Shaping a nanobody against a bacterial hydrolase-family protein

The target was a phospholipase/carboxylesterase/thioesterase domain-containing protein from Sphaerotilaceae, possibly represented here by a single domain.

Target sequence: MSIDPPANATPTPPAIVHLPASGAVDLCFVLLHGVGGDAASMAPLREALREQYPQAALVSLNGPEALADGGQAWFDVQGLDADTLLQRLDAALPALVQRIQAWGQHFELSWERVALAGFSQGATMALEAVQAQDQLAGRVLAFSGGHARAPQHAPQEVSLHLLHGLADELVPYQPVVAMARSLVALGADVTADVLPEVGHALHPKLVERGMEQLRTFVPARVWRSAMEAAQAQKDQEEEQAQADGAKPQA

Starting nanobody: DVQLVESGGGLVNPGGSLRLSCAASGRTSGILAMGWFRQAPGKEREFVVAITLYGFPHDAVSLEGRFTISRDNAKNTVYLQINSLRPEDTAVYYCASAPRFGGGSLRSPESYDYWGQGTLVTVSS

Modelled complex:
């Protein structure tokens, strides 16, 4: 499978893949590290997901940009400003979308069974990816990161879980809260948690809260499907009553 | 691997303004934050301001907003604008960079891996 970027002087390190013990894959989590991290740096989240979702494949990707001092990034961060941030992010998104889709296809999963989980720059990439591509993933966990620009629409049928530290000095929580309000106003399916005494890290409290959100939050698409099924059953019962010549509804 | 060069220090009258600059060179890819610290004679190094890769500034509350950080990413340079200068602002001002961030505080010198030589700001009495 050709999921890696085109051959050049510095190939992207391979993903870290964890498979269910049974071999049957019902869900796929695609994990995206922050600037200066790599696939291995996502281990705390990967371990929590393995425990909670033993039937999930866990795919930790490496960003294509190698940093001079070690680690990876999703796009070149040298000389970054507001305009170049959006430009480089937008240029990097199509390849990331393709990699996510390829992993979902590899496991023969519909997009609803794919989830993204990103930390810092990786959180931004995950949020921007589902903003740019419909039917990419059914869930996003965004740890310690937010959108790079104001969201333009509610991503279709995606549940977004924003998990942030109150003490995060690298990526302050206030713009992330403002972004969550914007997403709610657009009709998005969003939760946002800001935890006290947590800085810029894949902190155990953030990971635990993310696991809780995955267990307890019912996505809007699941509620919609249940309500549609209930209405269809009601319509069929009324149709049968009329065909049977039963007394007209009062 | 990262070299930081401060400039713009000098003698200034009370109430005046000064702009310091810090140019970063070398292996600057992946710098997550840059900051300014100062050290007056006989005192500990004190946090002044910092700015993250994403442009979020942080300042010391005790300095009452008189110190503003900005950056020119095309030049890999950060600036410290100092307004309403007071004699107690006399210090050597140091630029610092953090290419990695281990979850510590940007206000702590231990979070920064590379330091400049410093530039002296003297406010006359």
């Amino acid at each position: 499978m050709s999921i890696d970027p085109p051959a050049n002087a510095t190939p992207t390190p391979p993903a870290i893949v964890h498979l269910p013990a049974s071999g049957a894959v019902d869900l796929c989590f695609v994990l995206l590290h922050g600037v200066g991290g790599d696939a291995a740096s996502m281990a705390p989240l990967r371990e929590a997901l393995r425990e909670q979702y033993p039937q999930a494949a866990l795919v930790s990707l490496n960003g294509p940009e190698a940093l001079a001092d070690g680690g990876q990034a999703w796009f070149d961060v040298q000389g970054l400003d507001a305009d170049t941030l959006l430009q480089r992010l937008d240029a990097a998104l199509p390849a990331l979308v393709q990699r996510i889709q390829a992993w979902g296809q590899h496991f023969e999963l519909s997009w609803e069974r794919v989830a993204l989980a990103g930390f810092s720059q990786g959180a931004t990439m995950a949020l921007e990816a589902v903003q740019a591509q419909d039917q990419l993933a059914g869930r996003v966990l965004a740890f310690s990161g937010g959108h790079a620009r104001a969201p333009q629409h509610a991503p279709q049928e995606v549940s977004l879980h924003l998990l942030h530290g109150l003490a995060d000095e690298l990526v302050p929580y206030q713009p992330v809260v403002a972004m969550a309000r914007s997403l709610v106003a657009l009709g998005a399916d969003v939760t946002a948690d800001v935890l006290p005494e947590v800085g810029h890290a894949l902190h155990p409290k953030l990971v635990e809260r993310g696991m809780e959100q995955l267990r307890t939050f019912v996505p809007a698409r699941v509620w919609r499907s249940a309500m549609e099924a209930a209405q269809a059953q009601k319509d069929q019962e009324e149709e049968q009553a009329q065909a049977d010549g039963a007394k007209p509804q009062a | 691997d990262v070299q930081l060069v401060e400039s713009g220090g000098g003698l200034v009258n009370p109430g005046g303004s000064l702009r310091l600059s810090c140019a970063a060179s070398g292996r600057t890819s992946g710098i997550l934050a840059m900051g300014w610290f100062r050290q007056a004679p006989g005192k500990e190094r004190e946090f002044v301001v910092a700015i993250t890769l994403y442009g979020f500034p942080h300042d010391a509350v005790s300095l009452e907003g008189r110190f503003t950080i900005s950056r020119d990413n095309a030049k890999n340079t950060v600036y410290l604008q100092i307004n309403s200068l007071r004699p107690e602002d006399t210090a050597v001002y140091y630029c610092a960079s953090a290419p990695r961030f281990g979850g510590g505080s940007l206000r702590s010198p231990e979070s920064y891996d590379y330091w400049g030589q410093g530039t002296l700001v003297t406010v006359s009495s």

The site was made mostly of loops. One side held target Ala68, the acidic Asp69 and the stretch from Asp76 to Asp81. The other held Glu169, the nonpolar Leu170, Val171 and Pro172, and His200. Numbering runs sequentially along each chain and follows no antibody scheme.

All structures and outcomes here were computed, so they describe predicted interface quality that no experiment has tested. Each step altered the current lead, the best design up to that point, and was compared with it.

The first step changed arginine 27 to lysine in CDR1, where the arginine lay against target Ala68. The variant scored far below the starting design and was dropped. No reliable binding pose emerged. Positive charge alone was evidently not enough, though the contacts did not explain so large a loss.

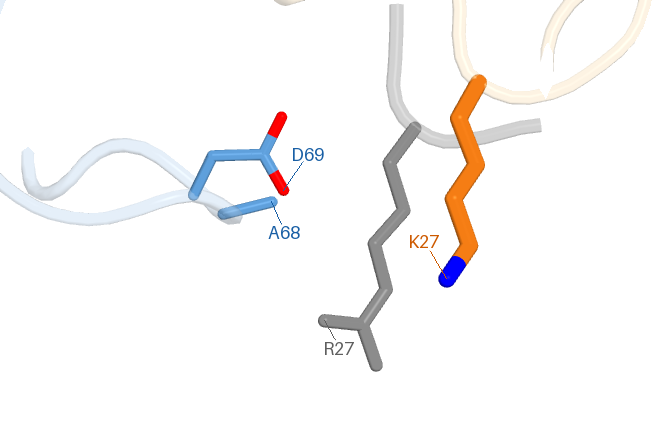
Arginine 27 to lysine near target Ala68 and Asp69, with the old side chain gray, the new one orange and target residues blue. Dashes in these pictures mark polar contacts in a single prediction; the text follows the consensus of the predictions, so the two can differ.

Step two changed leucine 53 to valine in CDR2, at a contact with target Val77 and Leu80. This design scored far above the start and became the current lead. Valine kept both partners. Binder Tyr54 now reached target Leu80, which binder Asn73 no longer packed against, and hydrogen bonds appeared from binder Arg27 to the target Ala68 backbone and from binder Tyr114 to target Asp69. The shorter side chain probably let the surrounding loops settle more closely.

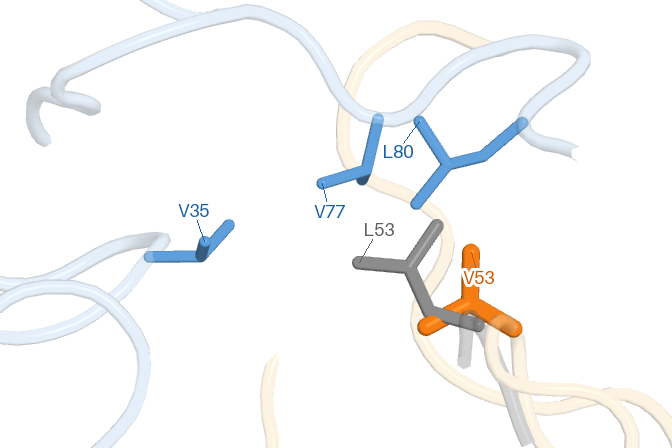
Leucine 53 to valine, with target Val35, Val77 and Leu80.

In step three, glycine 102 to aspartate altered a CDR3 residue that only grazed target His200. The variant scored level with the lead and was not kept. Aspartate brushed target His200 and Ala201 without gaining a firm partner, suggesting a tolerant position at the rim.

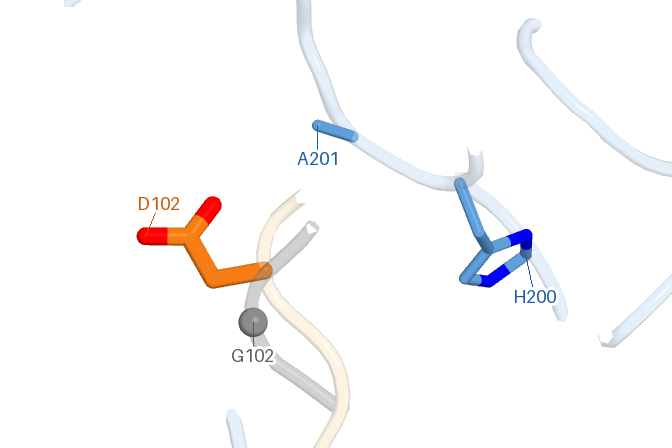
Glycine 102 to aspartate beside target His200 and Ala201.

Step four combined phenylalanine 101 to arginine with serine 105 to tyrosine in CDR3. The phenylalanine rested on target Leu170 and His200, and the serine hydrogen-bonded to target Glu169. The pair scored far below the lead and was discarded. It yielded no dependable pose. A charge on a nonpolar patch or a large ring in a small polar niche could each have been responsible.

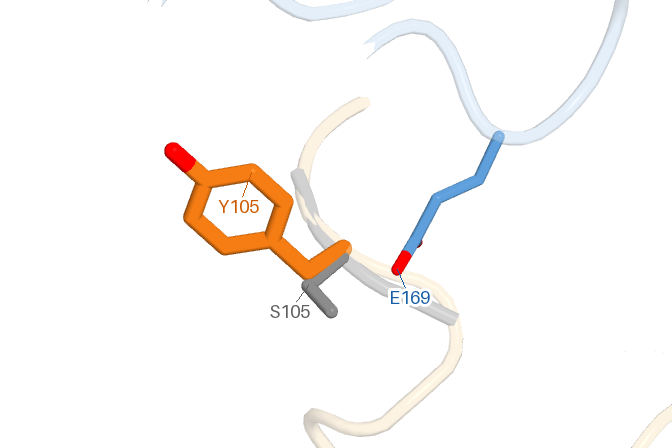
Serine 105 to tyrosine near target Glu169, with the variant laid onto the earlier design's pose.

Step five paired threonine 28 to leucine with glycine 102 to aspartate. The CDR1 threonine hydrogen-bonded to target Gln78, while the glycine skimmed target His200. Scoring above the lead, the variant replaced it, and both substitutions were carried forward. Leucine traded the hydrogen bond for packing against Gln78, and aspartate remained peripheral. Since the aspartate alone had changed little, the gain probably came from the longer side chain at 28.

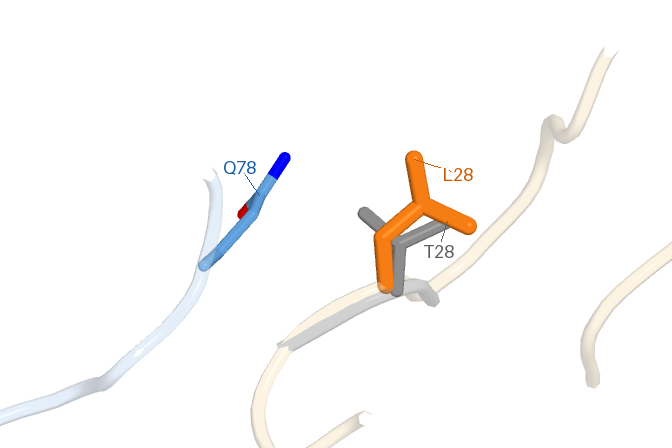
Threonine 28 to leucine beside target Gln78.

Step six made histidine 58 to methionine and glycine 103 to asparagine. The CDR2 histidine lay against target Glu169 and hydrogen-bonded to its backbone, and the CDR3 glycine formed a backbone-to-backbone hydrogen bond with target His200. The result scored far below the lead, which stayed in place. Methionine kept only the packing, and asparagine merely brushed target His200 and Ala201. Binder Phe56 gained target Pro175, but binder Ser29 lost its bond to the target Ala68 backbone. The missing hydrogen bonds plausibly mattered, though neither substitution could be blamed individually.

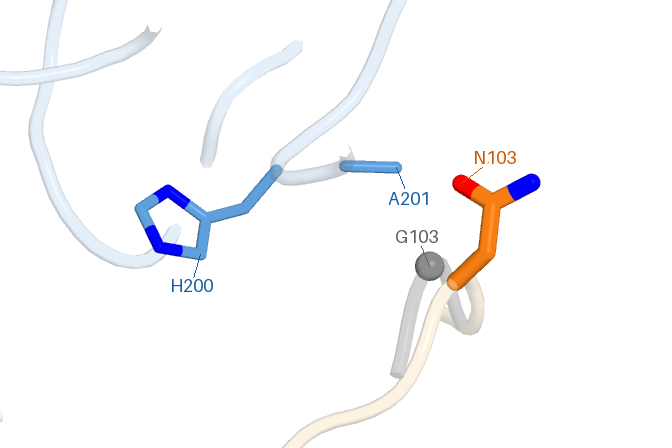
Glycine 103 to asparagine near target His200 and Ala201.

Proline 99 to arginine followed in step seven, at a CDR3 position resting on target Asp69. It scored above the lead and was adopted. Arginine preserved the contact and added a salt bridge, although binder Tyr114 stopped packing against the same aspartate. Giving this acidic residue a positive partner was the likely benefit.

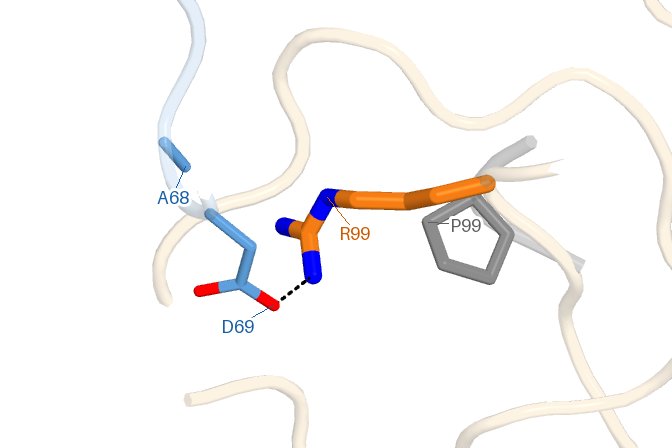
Proline 99 to arginine, with target Ala68 and Asp69.

Step eight joined serine 29 to tryptophan with tyrosine 114 to arginine. The CDR1 serine hydrogen-bonded to the target Ala68 backbone, and the CDR3 tyrosine to target Asp69. Together they scored below the lead and were set aside. Tryptophan lost the bond and made only glancing contact with target Leu67, Asp76 and Gln78, while arginine formed a salt bridge with Asp69. That bridge may have added little with binder Arg99 already there, or its benefit may have been outweighed by the tryptophan.

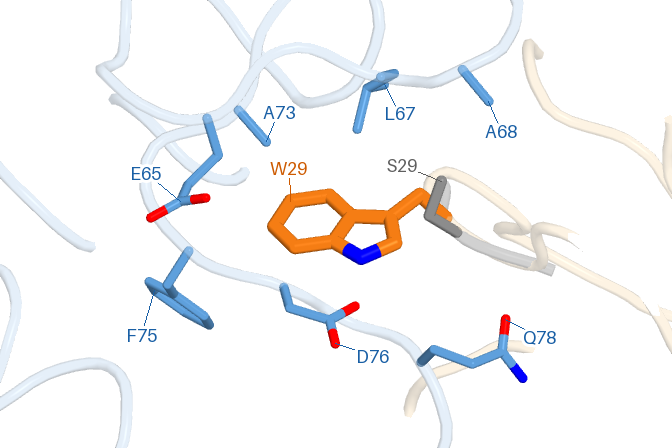
Serine 29 to tryptophan among target residues including Leu67, Ala68, Asp76 and Gln78.

In step nine, valine 53 to leucine and arginine 99 to proline restored two starting residues. The valine touched target Val77 and Leu80, and the arginine was salt-bridged to target Asp69. This variant scored far below the lead, so valine and arginine stayed. Both restored residues still touched those partners, but the salt bridge vanished. Binder Leu28 also lost target Gln78, and binder Tyr54 and Arg71 lost their contacts with target Leu80. This agreed with the earlier single substitutions and suggested that extra bulk at 53 disturbed the fit along that target loop.

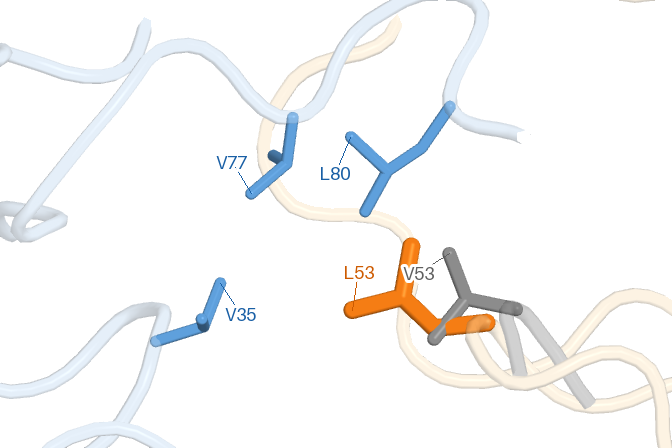
Valine 53 to leucine, with target Val35, Val77 and Leu80.

Step ten tried phenylalanine 101 to leucine, at the contact with target Leu170 and His200, together with serine 105 to arginine, at the hydrogen bond to target Glu169. The design scored below the lead and went no further. Leucine held Leu170 but not His200, and arginine hardly reached Glu169 despite its opposite charge. As in step four, the pattern suggested a preference for a ring at 101, a small hydrogen-bonding residue at 105, or both.

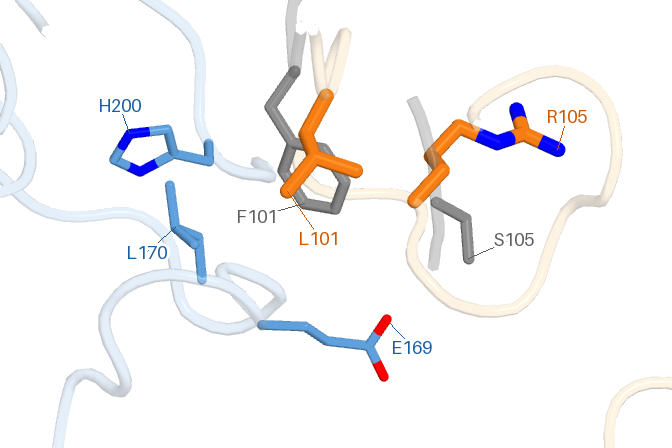
Phenylalanine 101 to leucine and serine 105 to arginine, with target Glu169, Leu170 and His200.

Step eleven introduced leucine 32 to phenylalanine, phenylalanine 56 to leucine and glycine 104 to serine. Binder Leu32 sat against target Val35 and Leu170, binder Phe56 against target Pro172, and binder Gly104 had no lasting contact. The combination scored far below the lead and was rejected. The complex could not be modelled with confidence. Crowding at 32, loss of the ring against proline and a stiffer CDR3 were all possible causes.

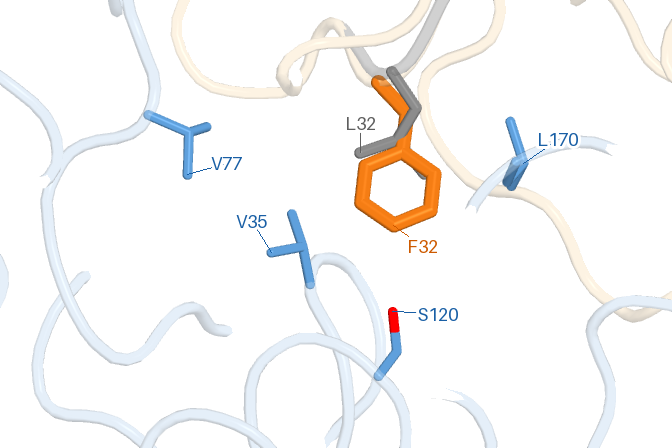
Leucine 32 to phenylalanine, with target Val35, Val77, Ser120 and Leu170.

Step twelve changed leucine 28 to methionine and leucine 106 to histidine. The former lay on target Gln78, while the latter, in CDR3, packed against target Glu169 and hydrogen-bonded to it through its own backbone. The lead was retained, as the variant scored far below it. No trustworthy pose was found. Histidine was the more drastic chemical change and might have upset the loop around Glu169, but it was not tested alone.

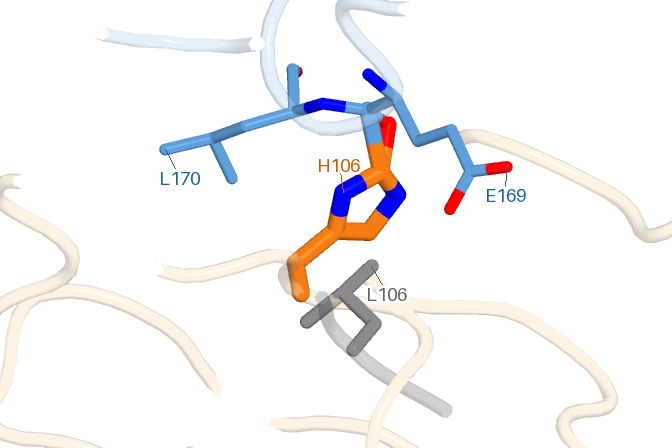
Leucine 106 to histidine near target Glu169 and Leu170.

In step thirteen, arginine 27 to glycine removed the side chain lying on target Ala68. It scored below the lead and was not adopted. Glycine only skimmed target Gln78, and new hydrogen bonds from the binder Ser29 backbone to Gln78 and from binder Arg100 to the target Gly36 backbone apparently did not compensate. With lysine also disfavored, arginine's particular reach and shape seemed useful here.

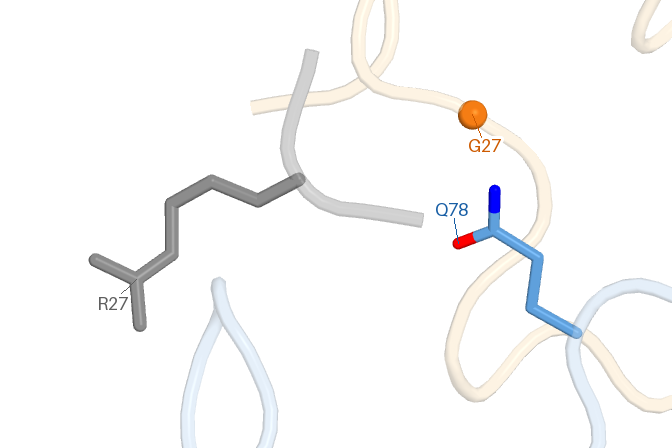
Arginine 27 to glycine near target Gln78, with the old binder laid onto the new pose.

Step fourteen brought together proline 57 to threonine, histidine 58 to tyrosine and leucine 106 to valine. The proline had no steady contact, whereas the other two both packed against and hydrogen-bonded to target Glu169. The trio scored above the lead and took its place. Threonine remained without a partner, and tyrosine and valine preserved their predecessors' interactions, including the backbone bond that methionine 58 had lacked. The contacts did not explain the gain, and no single substitution could be credited.

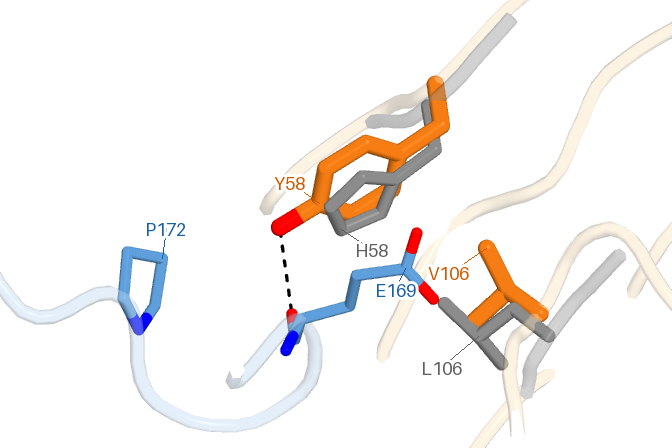
Histidine 58 to tyrosine and leucine 106 to valine, with target Glu169 and Pro172.

Step fifteen changed leucine 28 to glutamine at the contact with target Gln78. The two designs scored about the same, and leucine stayed. Glutamine packed against the same residue, implying that reach mattered more here than hydrophobicity.

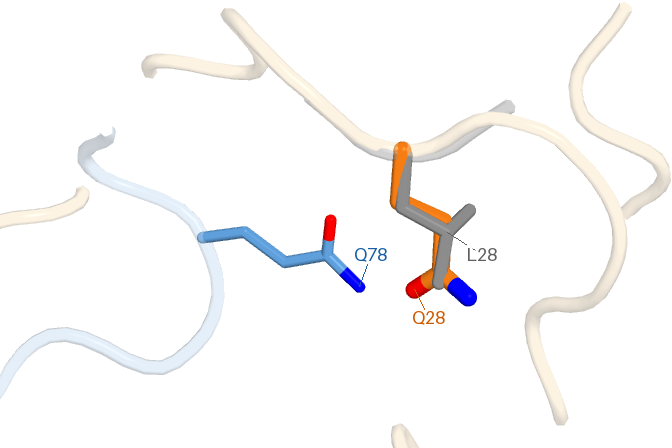
Leucine 28 to glutamine beside target Gln78.

The best design overall came from step fourteen and scored far above the start, with a confidently predicted interface. It carried Leu28, Val53, Thr57, Tyr58, Arg99, Asp102 and Val106.

Final nanobody: DVQLVESGGGLVNPGGSLRLSCAASGRLSGILAMGWFRQAPGKEREFVVAITVYGFTYDAVSLEGRFTISRDNAKNTVYLQINSLRPEDTAVYYCASARRFDGGSVRSPESYDYWGQGTLVTVSS

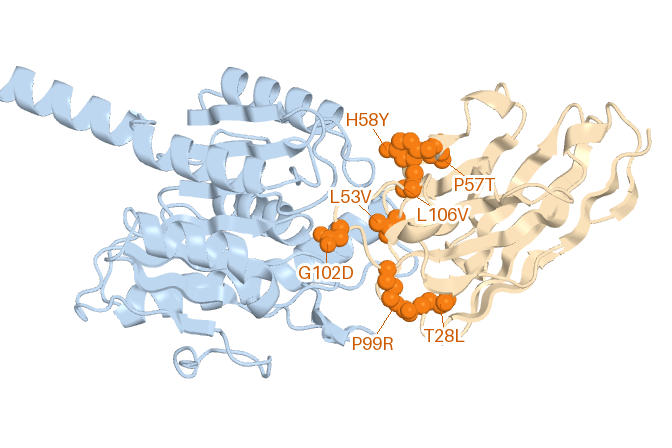
The final complex, with the target pale blue, the binder pale orange and side chains that differ from the start as orange spheres.

The predictions favored a binder that fitted closely along both sides of this site. The clearest preferences were a compact valine at binder position 53 against target Val77 and Leu80, and arginines at 99 and 27 facing target Asp69 and Ala68. Position 28 suited leucine or glutamine against target Gln78. Target Glu169 was held by binder Tyr58, Ser105, Val106 and Arg107 through hydrogen bonds, packing and a salt bridge. Nonpolar binder residues Leu32, Tyr54, Phe56 and Phe101 covered the target patch from Leu170 to Pro172, while binder Ser29 and Gly103 bonded to the target backbone.

The predictions argued against leucine at 53, proline at 99, and lysine or glycine at 27. Less certainly, because these changes came in combinations, they disfavored enlarging positions 29, 32, 103 and 105, removing the rings at 56, 58 and 101, and placing histidine at 106. Added positive charge was favored at 99, where it formed a salt bridge, but nearness to an acidic target residue was no guarantee of a gain.